# Editing a minibinder against 5-hydroxyisourate hydrolase

The target was 5-hydroxyisourate hydrolase: MPPITCHVLDTASGAPAASVPVTLSLLSPSVAALSSSPEPTQVATASTNADGRITAWSSDFKIENGQVYKLRFETWEYFKGNTFFPYVEVTFVVNMEKDGRDHYHVPVLLAPWSYSTYRGS

The starting design was a minibinder of 84 residues: GPPPKRMKIIYEAAPASGPVRVTATFEVDLADKEEAKRYVEENAEEIEEKLKSIGSVEFENFSDDEADEIMSELARAIAELRRQ

Predicted starting complex, target first:
């Protein structure tokens, strides 16, 4: 299991959003360093599978406590241009000490003109 | 006993007095995954309306897998509403 996984749902179809290209980037070693960090470093890419999930990435990587990551979902191509969003990005911090976790699941609920996140515990 | 399972919807609301929009939280206690799936199916319209305002959902004491299943049911119910 990679340290970051995704699940994408589509409220227009009522089904998982399959074949959505996703890019994972490292923005910063910490939240405190965000304002002085250079351009994001692309870490990996993937596309969602038939169940709308990313369970494997183009490369192996490890997460470290405090790092800030960004996921970019290519929603324009997915909705064939019938959307408000050229892409959707979700930025999050892996605060492994506070969260008590070494794995992060990042789910997104998509609609053509809105999106939401949700999180289990 | 086990801690209660809870679904929280965080959303933007406009109070009756004034144009200022605020962050609001709606919470519901639910016994298990199956009750949660029934809840989102029965309340899909209200939930969708809250989420349109750049809302989010937090689940307390539901696993990520359970949250995925509950939200899969919500997505299905929302799509069904639009077909009606």
């Amino acid at each position: 299991m990679p340290p970051i996984t995704c699940h994408v749902l589509d409220t227009a179809s009522g089904a998982p959003a399959a074949s959505v290209p996703v890019t994972l980037s490292l923005l910063s070693p910490s939240v405190a360093a965000l304002s002085s960090s250079p351009e994001p470093t692309q870490v990996a890419t993937a596309s969602t599978n038939a169940d709308g999930r990313i369970t494997a990435w183009s490369s192996d990587f490890k997460i470290e406590n405090g790092q800030v990551y960004k996921l970019r979902f290519e929603t324009w191509e997915y909705f064939k241009g019938n959307t408000f969003f050229p892409y959707v990005e979700v930025t999050f911090v892996v605060n492994m000490e506070k969260d008590g976790r070494d794995h992060y699941h990042v789910p997104v609920l998509l609609a053509p003109w809105s999106y939401s996140t949700y999180r289990g515990s | 006993g086990p801690p209660p399972k809870r679904m929280k919807i965080i959303y933007e609301a406009a109070p009756a007095s004034g144009p200022v929009r605020v962050t609001a939280t709606f919470e519901v206690d639910l016994a298990d995954k199956e009750e949660a799936k029934r809840y989102v199916e029965e309340n899909a319209e209200e939930i969708e309306e809250k989420l349109k305002s750049i809302g989010s959902v937090e689940f307390e004491n539901f696993s990520d897998d359970e949250a995925d299943e509950i939200m899969s049911e919500l997505a299905r119910a929302i799509a069904e509403l639009r077909r009606q």

The site combined the target's C-terminal segment, from Ser114 to Ser121, with neighbouring strand residues such as His7, Arg53, His105 and Leu109, and loop residues such as Thr11 and Arg101. Strand 3 of the binder ran alongside the C-terminal segment, while its helix 2 lay across the adjoining surface. All structures and binding effects described here were computed, not measured.

## The loops and strand beside the target's C-terminal segment

The first candidate carried p.Ser53Asn, in the binder loop between helix 1 and strand 3, where serine had no lasting contact with the target. Predicted target engagement improved greatly over the starting design. Asn53 made no lasting contact either, so the contacts did not explain the gain. Asparagine readily adopts turn conformations and may have suited the shape of this loop. The edit was carried forward, and this candidate became the best design so far.

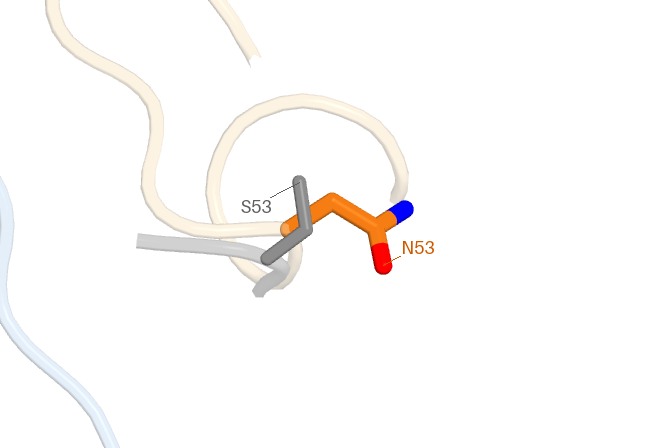
Close-up of p.Ser53Asn, with the old side chain gray and the new one orange; target residues, blue in these views, were too distant to be drawn here. Here and below, any dashes link polar atoms that lie close in one sampled model; the text goes by what most predictions agree on, which may be fewer bonds.

The edit p.Asn61Gly removed a side chain from the loop after strand 3, where the binder's asparagine had made a backbone hydrogen bond to target Ser121. In the prediction it seemed neutral for binding, and it was not kept. Glycine made the same bond, which suggested that the asparagine side chain had added little.

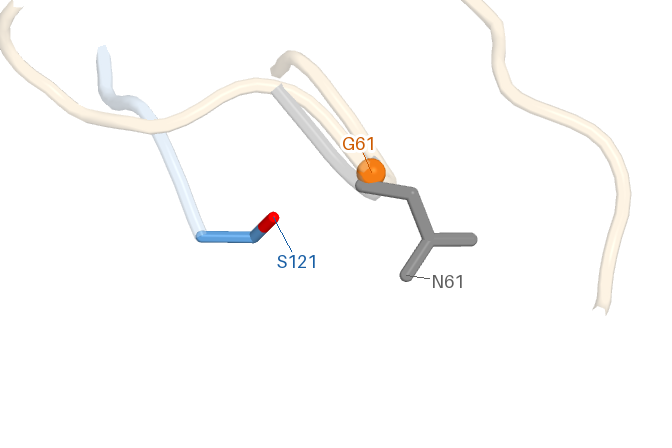
Close-up of p.Asn61Gly with target Ser121.

In strand 3, p.Glu58Asp shortened an acidic side chain that had only grazed target Arg119. Modelled binding worsened sharply, and glutamate stayed. Aspartate grazed the same arginine, leaving the loss unexplained by contacts. One possibility was that aspartate, generally a poorer strand former, unsettled this stretch of backbone despite keeping the charge.

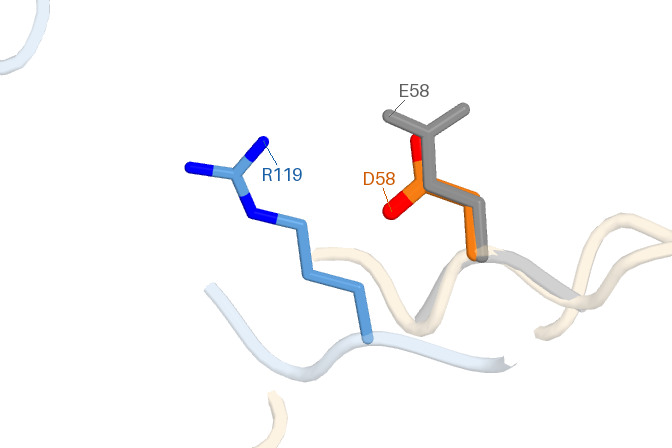
Close-up of p.Glu58Asp with target Arg119.

## Helix 2 and the loop before strand 3

The next candidate carried p.Asp64Phe, at the start of helix 2. The aspartate had formed a salt bridge with target Arg101, rested against target His105 and hydrogen-bonded to the backbone of target Gly120. Computed against the best design so far, the outcome was strongly negative for binding. Phenylalanine lay against target His105 and Gly120, but the salt bridge and hydrogen bond were gone. Nonpolar bulk apparently could not replace a carboxylate in this polar corner, and the edit was dropped.

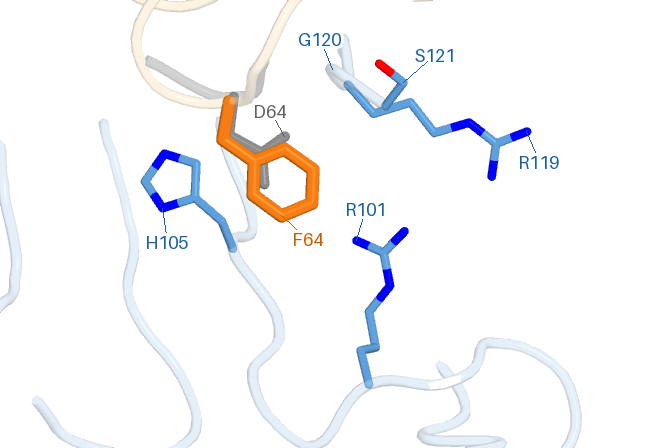
Close-up of p.Asp64Phe with target Arg101, His105, Arg119, Gly120 and Ser121.

Near the other end of that helix, p.Arg82Lys exchanged one positive residue for another at a position in marginal contact with target Thr11. Predicted engagement was comparable to that of the best design so far. Lysine was just as marginal, so the shape of the charged group seemed unimportant here. Arginine was retained.

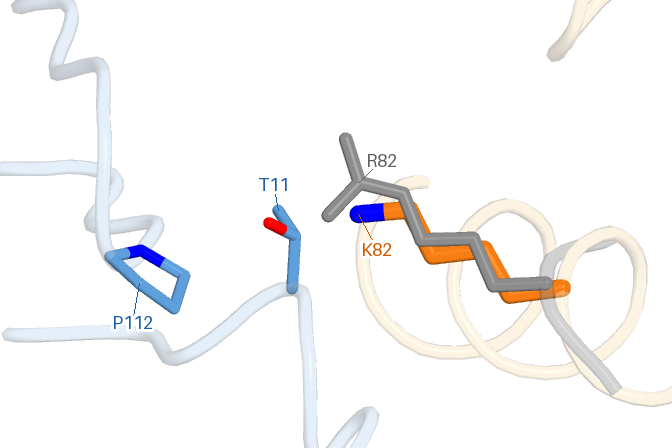
Close-up of p.Arg82Lys with target Thr11 and Pro112.

The edit p.Ile54Asn replaced a hydrophobic residue in the loop before strand 3, one with no persistent target contact. The prediction indicated that it helped binding. Asn54 also formed no persistent contact, so any explanation had to be indirect. Isoleucine branches close to the backbone and restricts its angles, and asparagine may have let the loop turn more comfortably into the strand. The best design so far now carried both p.Ser53Asn and p.Ile54Asn.

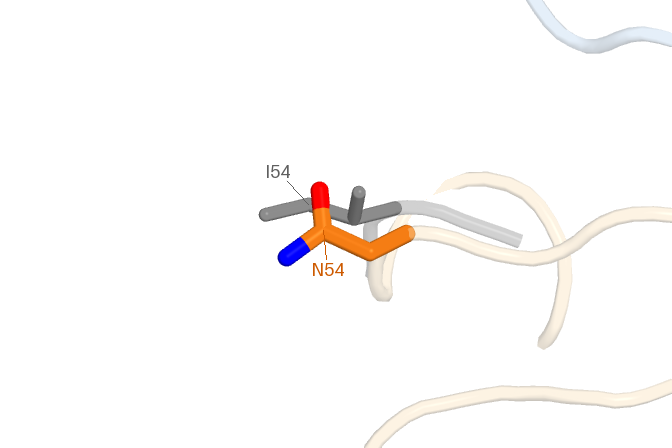
Close-up of p.Ile54Asn, with no target residue near enough to be drawn.

## Strand 3 and the flanking helices

With p.Val57Asp, a charge entered strand 3. The binder's valine had paired its backbone with those of target Thr117 and Arg119 and leaned against target Tyr118. Predicted binding worsened greatly, and the edit was discarded. The candidate could not be placed reliably on the target, so its contacts were unknown. Valine favors strands and offers a nonpolar surface, whereas aspartate does neither and is costly to shield from water, which plausibly undermined the pairing.

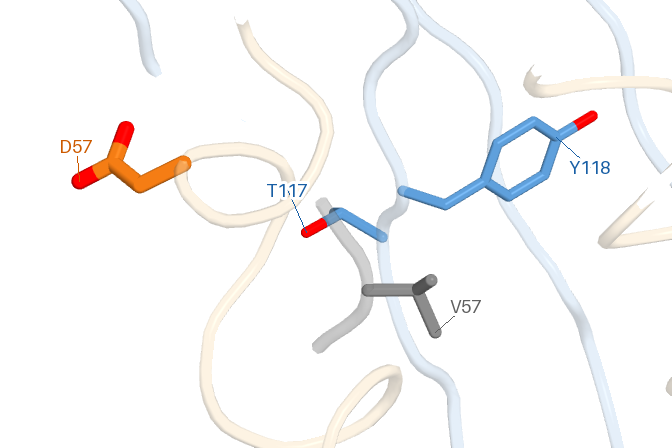
Close-up of p.Val57Asp, laid onto the earlier design's pose, with target Thr117 and Tyr118.

In helix 2, p.Ala75Gly removed the methyl group of a residue that had nestled against target Thr11 and Gly14. Compared with the best design so far, the computed outcome was negative for binding. Glycine only brushed those residues, and binder Phe59 lost its backbone hydrogen bond to target Ser121. The methyl group probably filled a small space against the target loop, and glycine may also have loosened the helix. Alanine stayed.

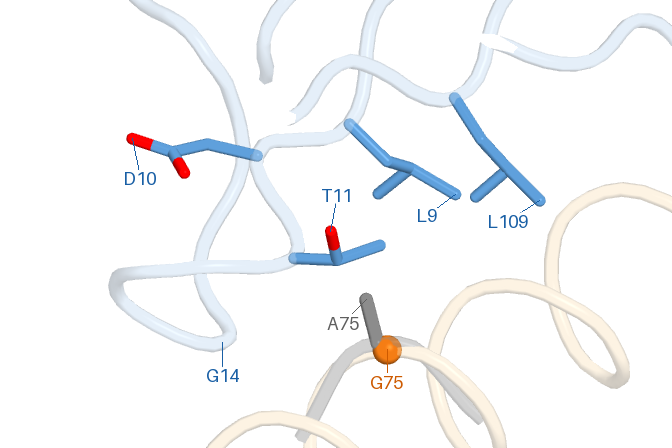
Close-up of p.Ala75Gly with target Leu9, Asp10, Thr11, Gly14 and Leu109.

The edit p.Leu51Asn made a helix 1 position polar. In the best design so far, this leucine lay in light contact with target Leu109 and Ser116. Predicted target engagement was reduced, and the edit was not kept. Asparagine sat more closely against target Ser116, but binder Gly55 lost its backbone hydrogen bond to that serine. The closer contact may have been poor compensation for that bond and for leucine's nonpolar bulk.

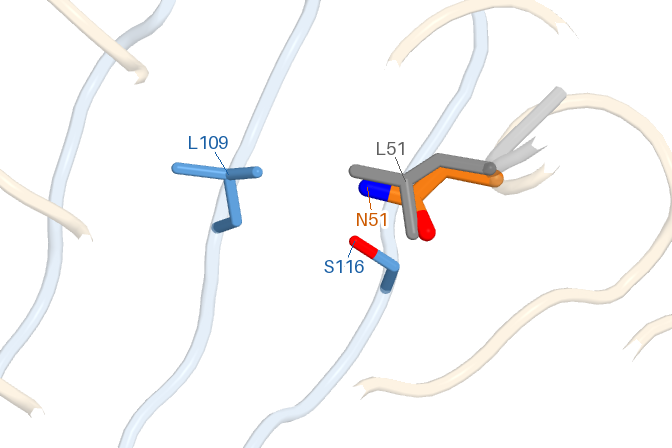
Close-up of p.Leu51Asn with target Leu109 and Ser116.

Another strand 3 candidate carried p.Phe59Pro. The phenylalanine had rested against target Tyr118, paired with the backbone of target Arg119 and made a backbone hydrogen bond to target Ser121. In the prediction, the edit seemed to hurt binding badly, and it was set aside. Proline still met the tyrosine but lost those bonds. Binder Val57 lost its bond to target Thr117 and its packing with target Tyr118, and binder Gly55 its bond to target Ser116. New contacts from binder Ser72 to target Leu9 and binder Ala79 to target Ser13 did not make up the difference. Proline lacks both an aromatic ring and a backbone NH, and probably distorted the strand.

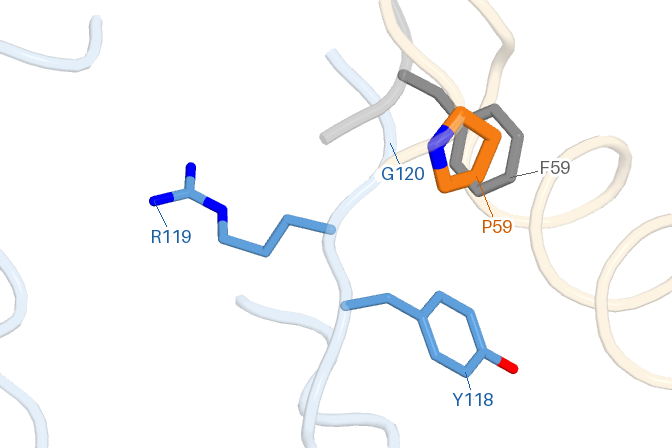
Close-up of p.Phe59Pro with target Tyr118, Arg119 and Gly120.

## An outer loop and the helix ends

The edit p.Ala14Asp added a charge to a binder loop position with no sustained target contact. Modelled binding held at about the same level. Aspartate likewise stayed off the target and was probably accommodated by solvent. Binder Phe59 gained a contact with target Arg119 without evident benefit, and the edit was not carried forward.

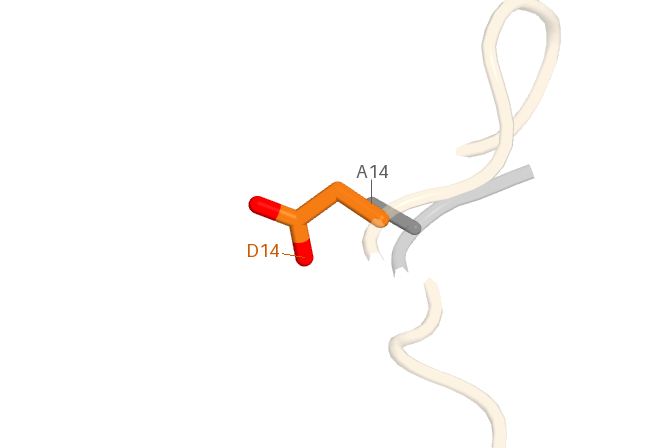
Close-up of p.Ala14Asp, with no target residue near enough to be drawn.

At the end of helix 1, p.Lys52Ala trimmed a lysine that had skimmed target Ser114. Computed against the best design so far, the outcome was flat. Alanine had no regular contact with the target, suggesting that the lysine's light touch had been worth little. The design was left unchanged.

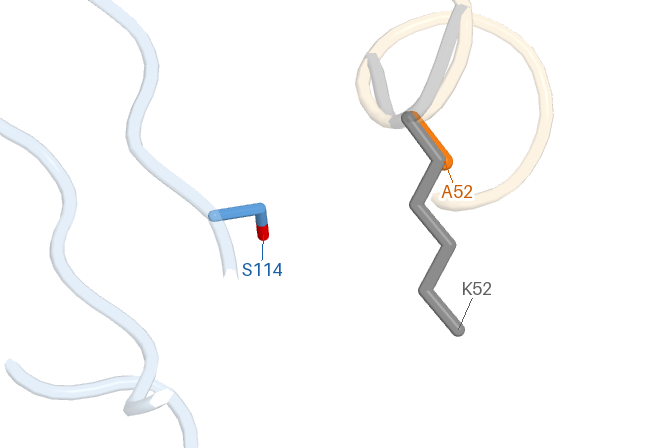
Close-up of p.Lys52Ala with target Ser114.

The edit p.Arg82Val removed the charge from a helix 2 position that by now brushed target Thr11, Ala111 and Pro112. Predicted engagement was comparable to that of the best design so far, and arginine again stayed. Valine made no lasting target contact. Together with the lysine candidate, this implied that neither charge nor reach mattered much here.

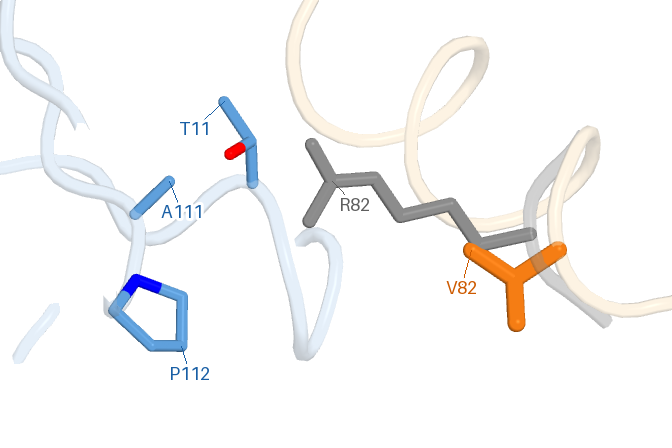
Close-up of p.Arg82Val with target Thr11, Ala111 and Pro112.

## Around target Tyr118, Ser121 and Leu109

With p.Phe59Lys, a flexible, charged chain replaced the ring lying against target Tyr118, at a position whose backbone bonded to target Arg119 and Ser121. The prediction pointed to a large loss of binding, and the edit was dropped. Lysine made backbone hydrogen bonds with target Arg119 and Ser121 but no longer packed with the tyrosine. Binder Ala67 also lost that tyrosine, and binder Phe62 its bonds to target Ser121, although binder Met71 gained contact with target Leu109 and binder Ala79 with target Ser13. Backbone pairing without the ring thus appeared insufficient.

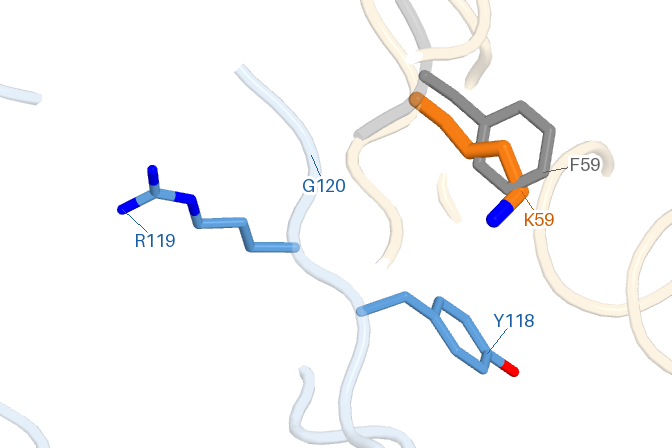
Close-up of p.Phe59Lys with target Tyr118, Arg119 and Gly120.

In the loop before helix 2, p.Ser63Thr added a methyl group to a residue at the fringe of target Gly120 and Ser121. Predicted binding held steady. Threonine kept the same faint contacts, so the extra group apparently found little to engage, and serine was retained.

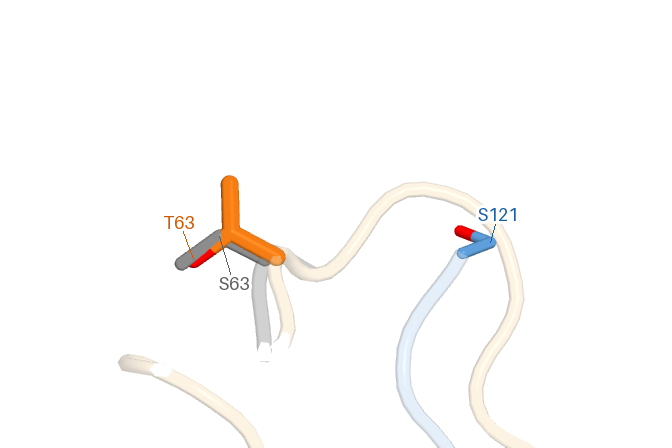
Close-up of p.Ser63Thr with target Gly120 and Ser121.

The edit p.Glu60Thr replaced a strand 3 glutamate that had just reached target Ser121. Relative to the best design so far, the computed outcome was flat for binding. Threonine touched the serine as lightly, and binder Phe59 gained contact with target Arg119. The charge seemed dispensable, but a strand-favoring residue brought no clear advantage and was not adopted.

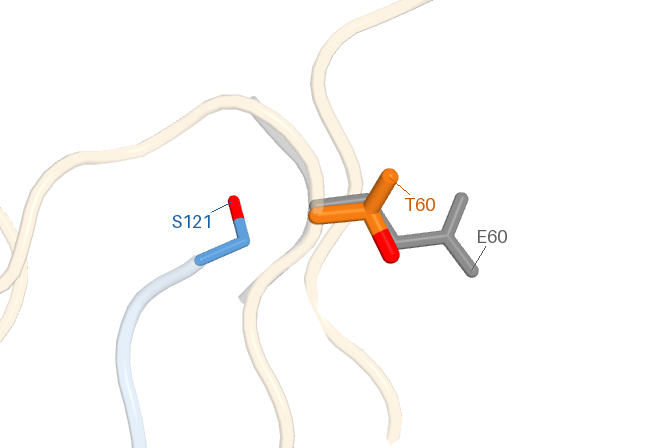
Close-up of p.Glu60Thr with target Ser121.

In helix 2, p.Leu74Tyr enlarged a side chain in slight contact with target Leu109. It seemed neutral for predicted binding and was not kept. Tyrosine settled against target Leu109, as did binder Met71, and binder Ala79 met target Ser13. Meanwhile, binder Gly55 lost its hydrogen bond to target Ser116, and binder Ile78 its packing with target Thr11. The gains and losses may have cancelled.

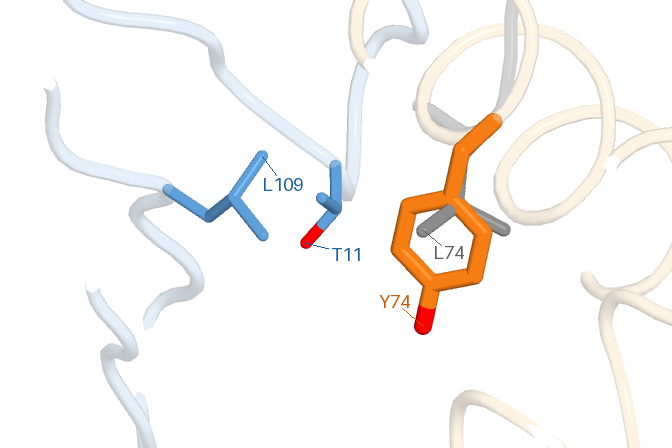
Close-up of p.Leu74Tyr with target Thr11 and Leu109.

The edit p.Phe59Ile put a branched aliphatic residue in place of the phenylalanine that contacted target Tyr118 and bonded to target Arg119 and Ser121. Predicted engagement fell far below that of the best design so far, and phenylalanine stayed. Isoleucine made backbone bonds with target Arg119 and Ser121 but lost the tyrosine contact, and binder Phe62 lost part of its hydrogen bonding to target Ser121. Even a hydrophobic strand former did not suffice. Proline, lysine and isoleucine all lacked the broad aromatic face, the likeliest common cause of their results.

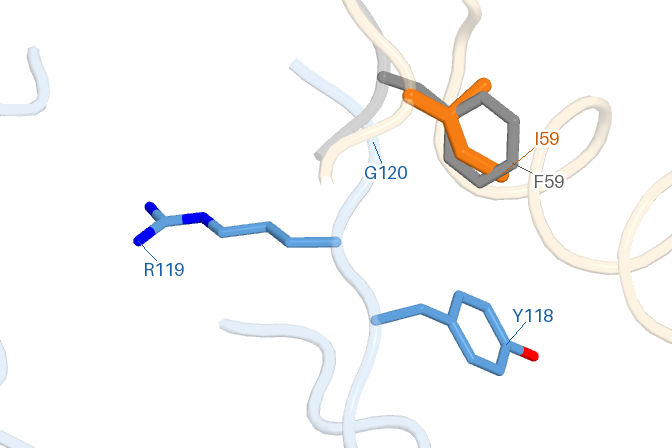
Close-up of p.Phe59Ile with target Tyr118, Arg119 and Gly120.

## The interface as a whole

The best design overall carried p.Ser53Asn and p.Ile54Asn: GPPPKRMKIIYEAAPASGPVRVTATFEVDLADKEEAKRYVEENAEEIEEKLKNNGSVEFENFSDDEADEIMSELARAIAELRRQ

It was predicted to bind far better than the starting design, and its interface was modelled with confidence. Most of the original contacts remained, joined by a backbone hydrogen bond between binder Ala79 and target Thr11.

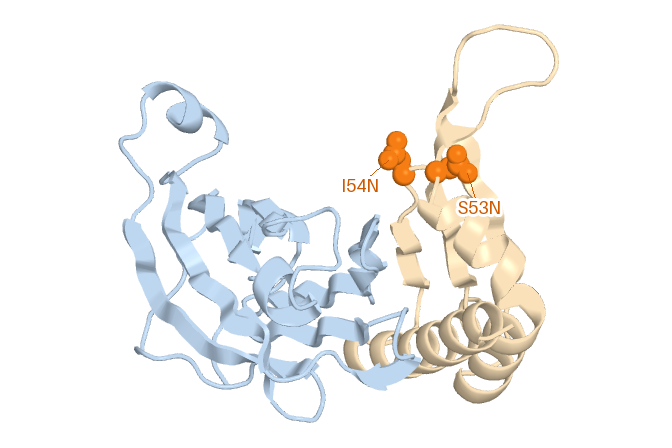
The whole final complex, with the target pale blue, the binder pale orange and the side chains from p.Ser53Asn and p.Ile54Asn as orange spheres.

The predictions favored a binder that paired a strand with the target's C-terminal segment and surrounded target Tyr118 with nonpolar side chains. In the binder, that meant a strand-forming hydrophobic residue such as Val57 and an aromatic ring at Phe59, with Ala67 and Met71 meeting the tyrosine from helix 2. That helix was best served by a carboxylate at Asp64, facing target Arg101, and a small side chain at Ala75, against target Thr11 and Gly14. Binder Asp68 bonded to target His7, Arg53, His105 and Tyr118, although it was never varied, and neither were binder Ala67 and Met71.

The predicted gains came from asparagines at binder positions 53 and 54, which had no steady contact with the target and perhaps shaped the approach to the strand. Binder positions 14, 52, 60, 61, 63, 74 and 82 tolerated the edits tried without clear benefit. The predictions argued against giving the binder aspartate at strand positions 57 or 58, a nonaromatic residue at 59, phenylalanine in place of the acid at 64, glycine at 75, or asparagine in place of the leucine at 51.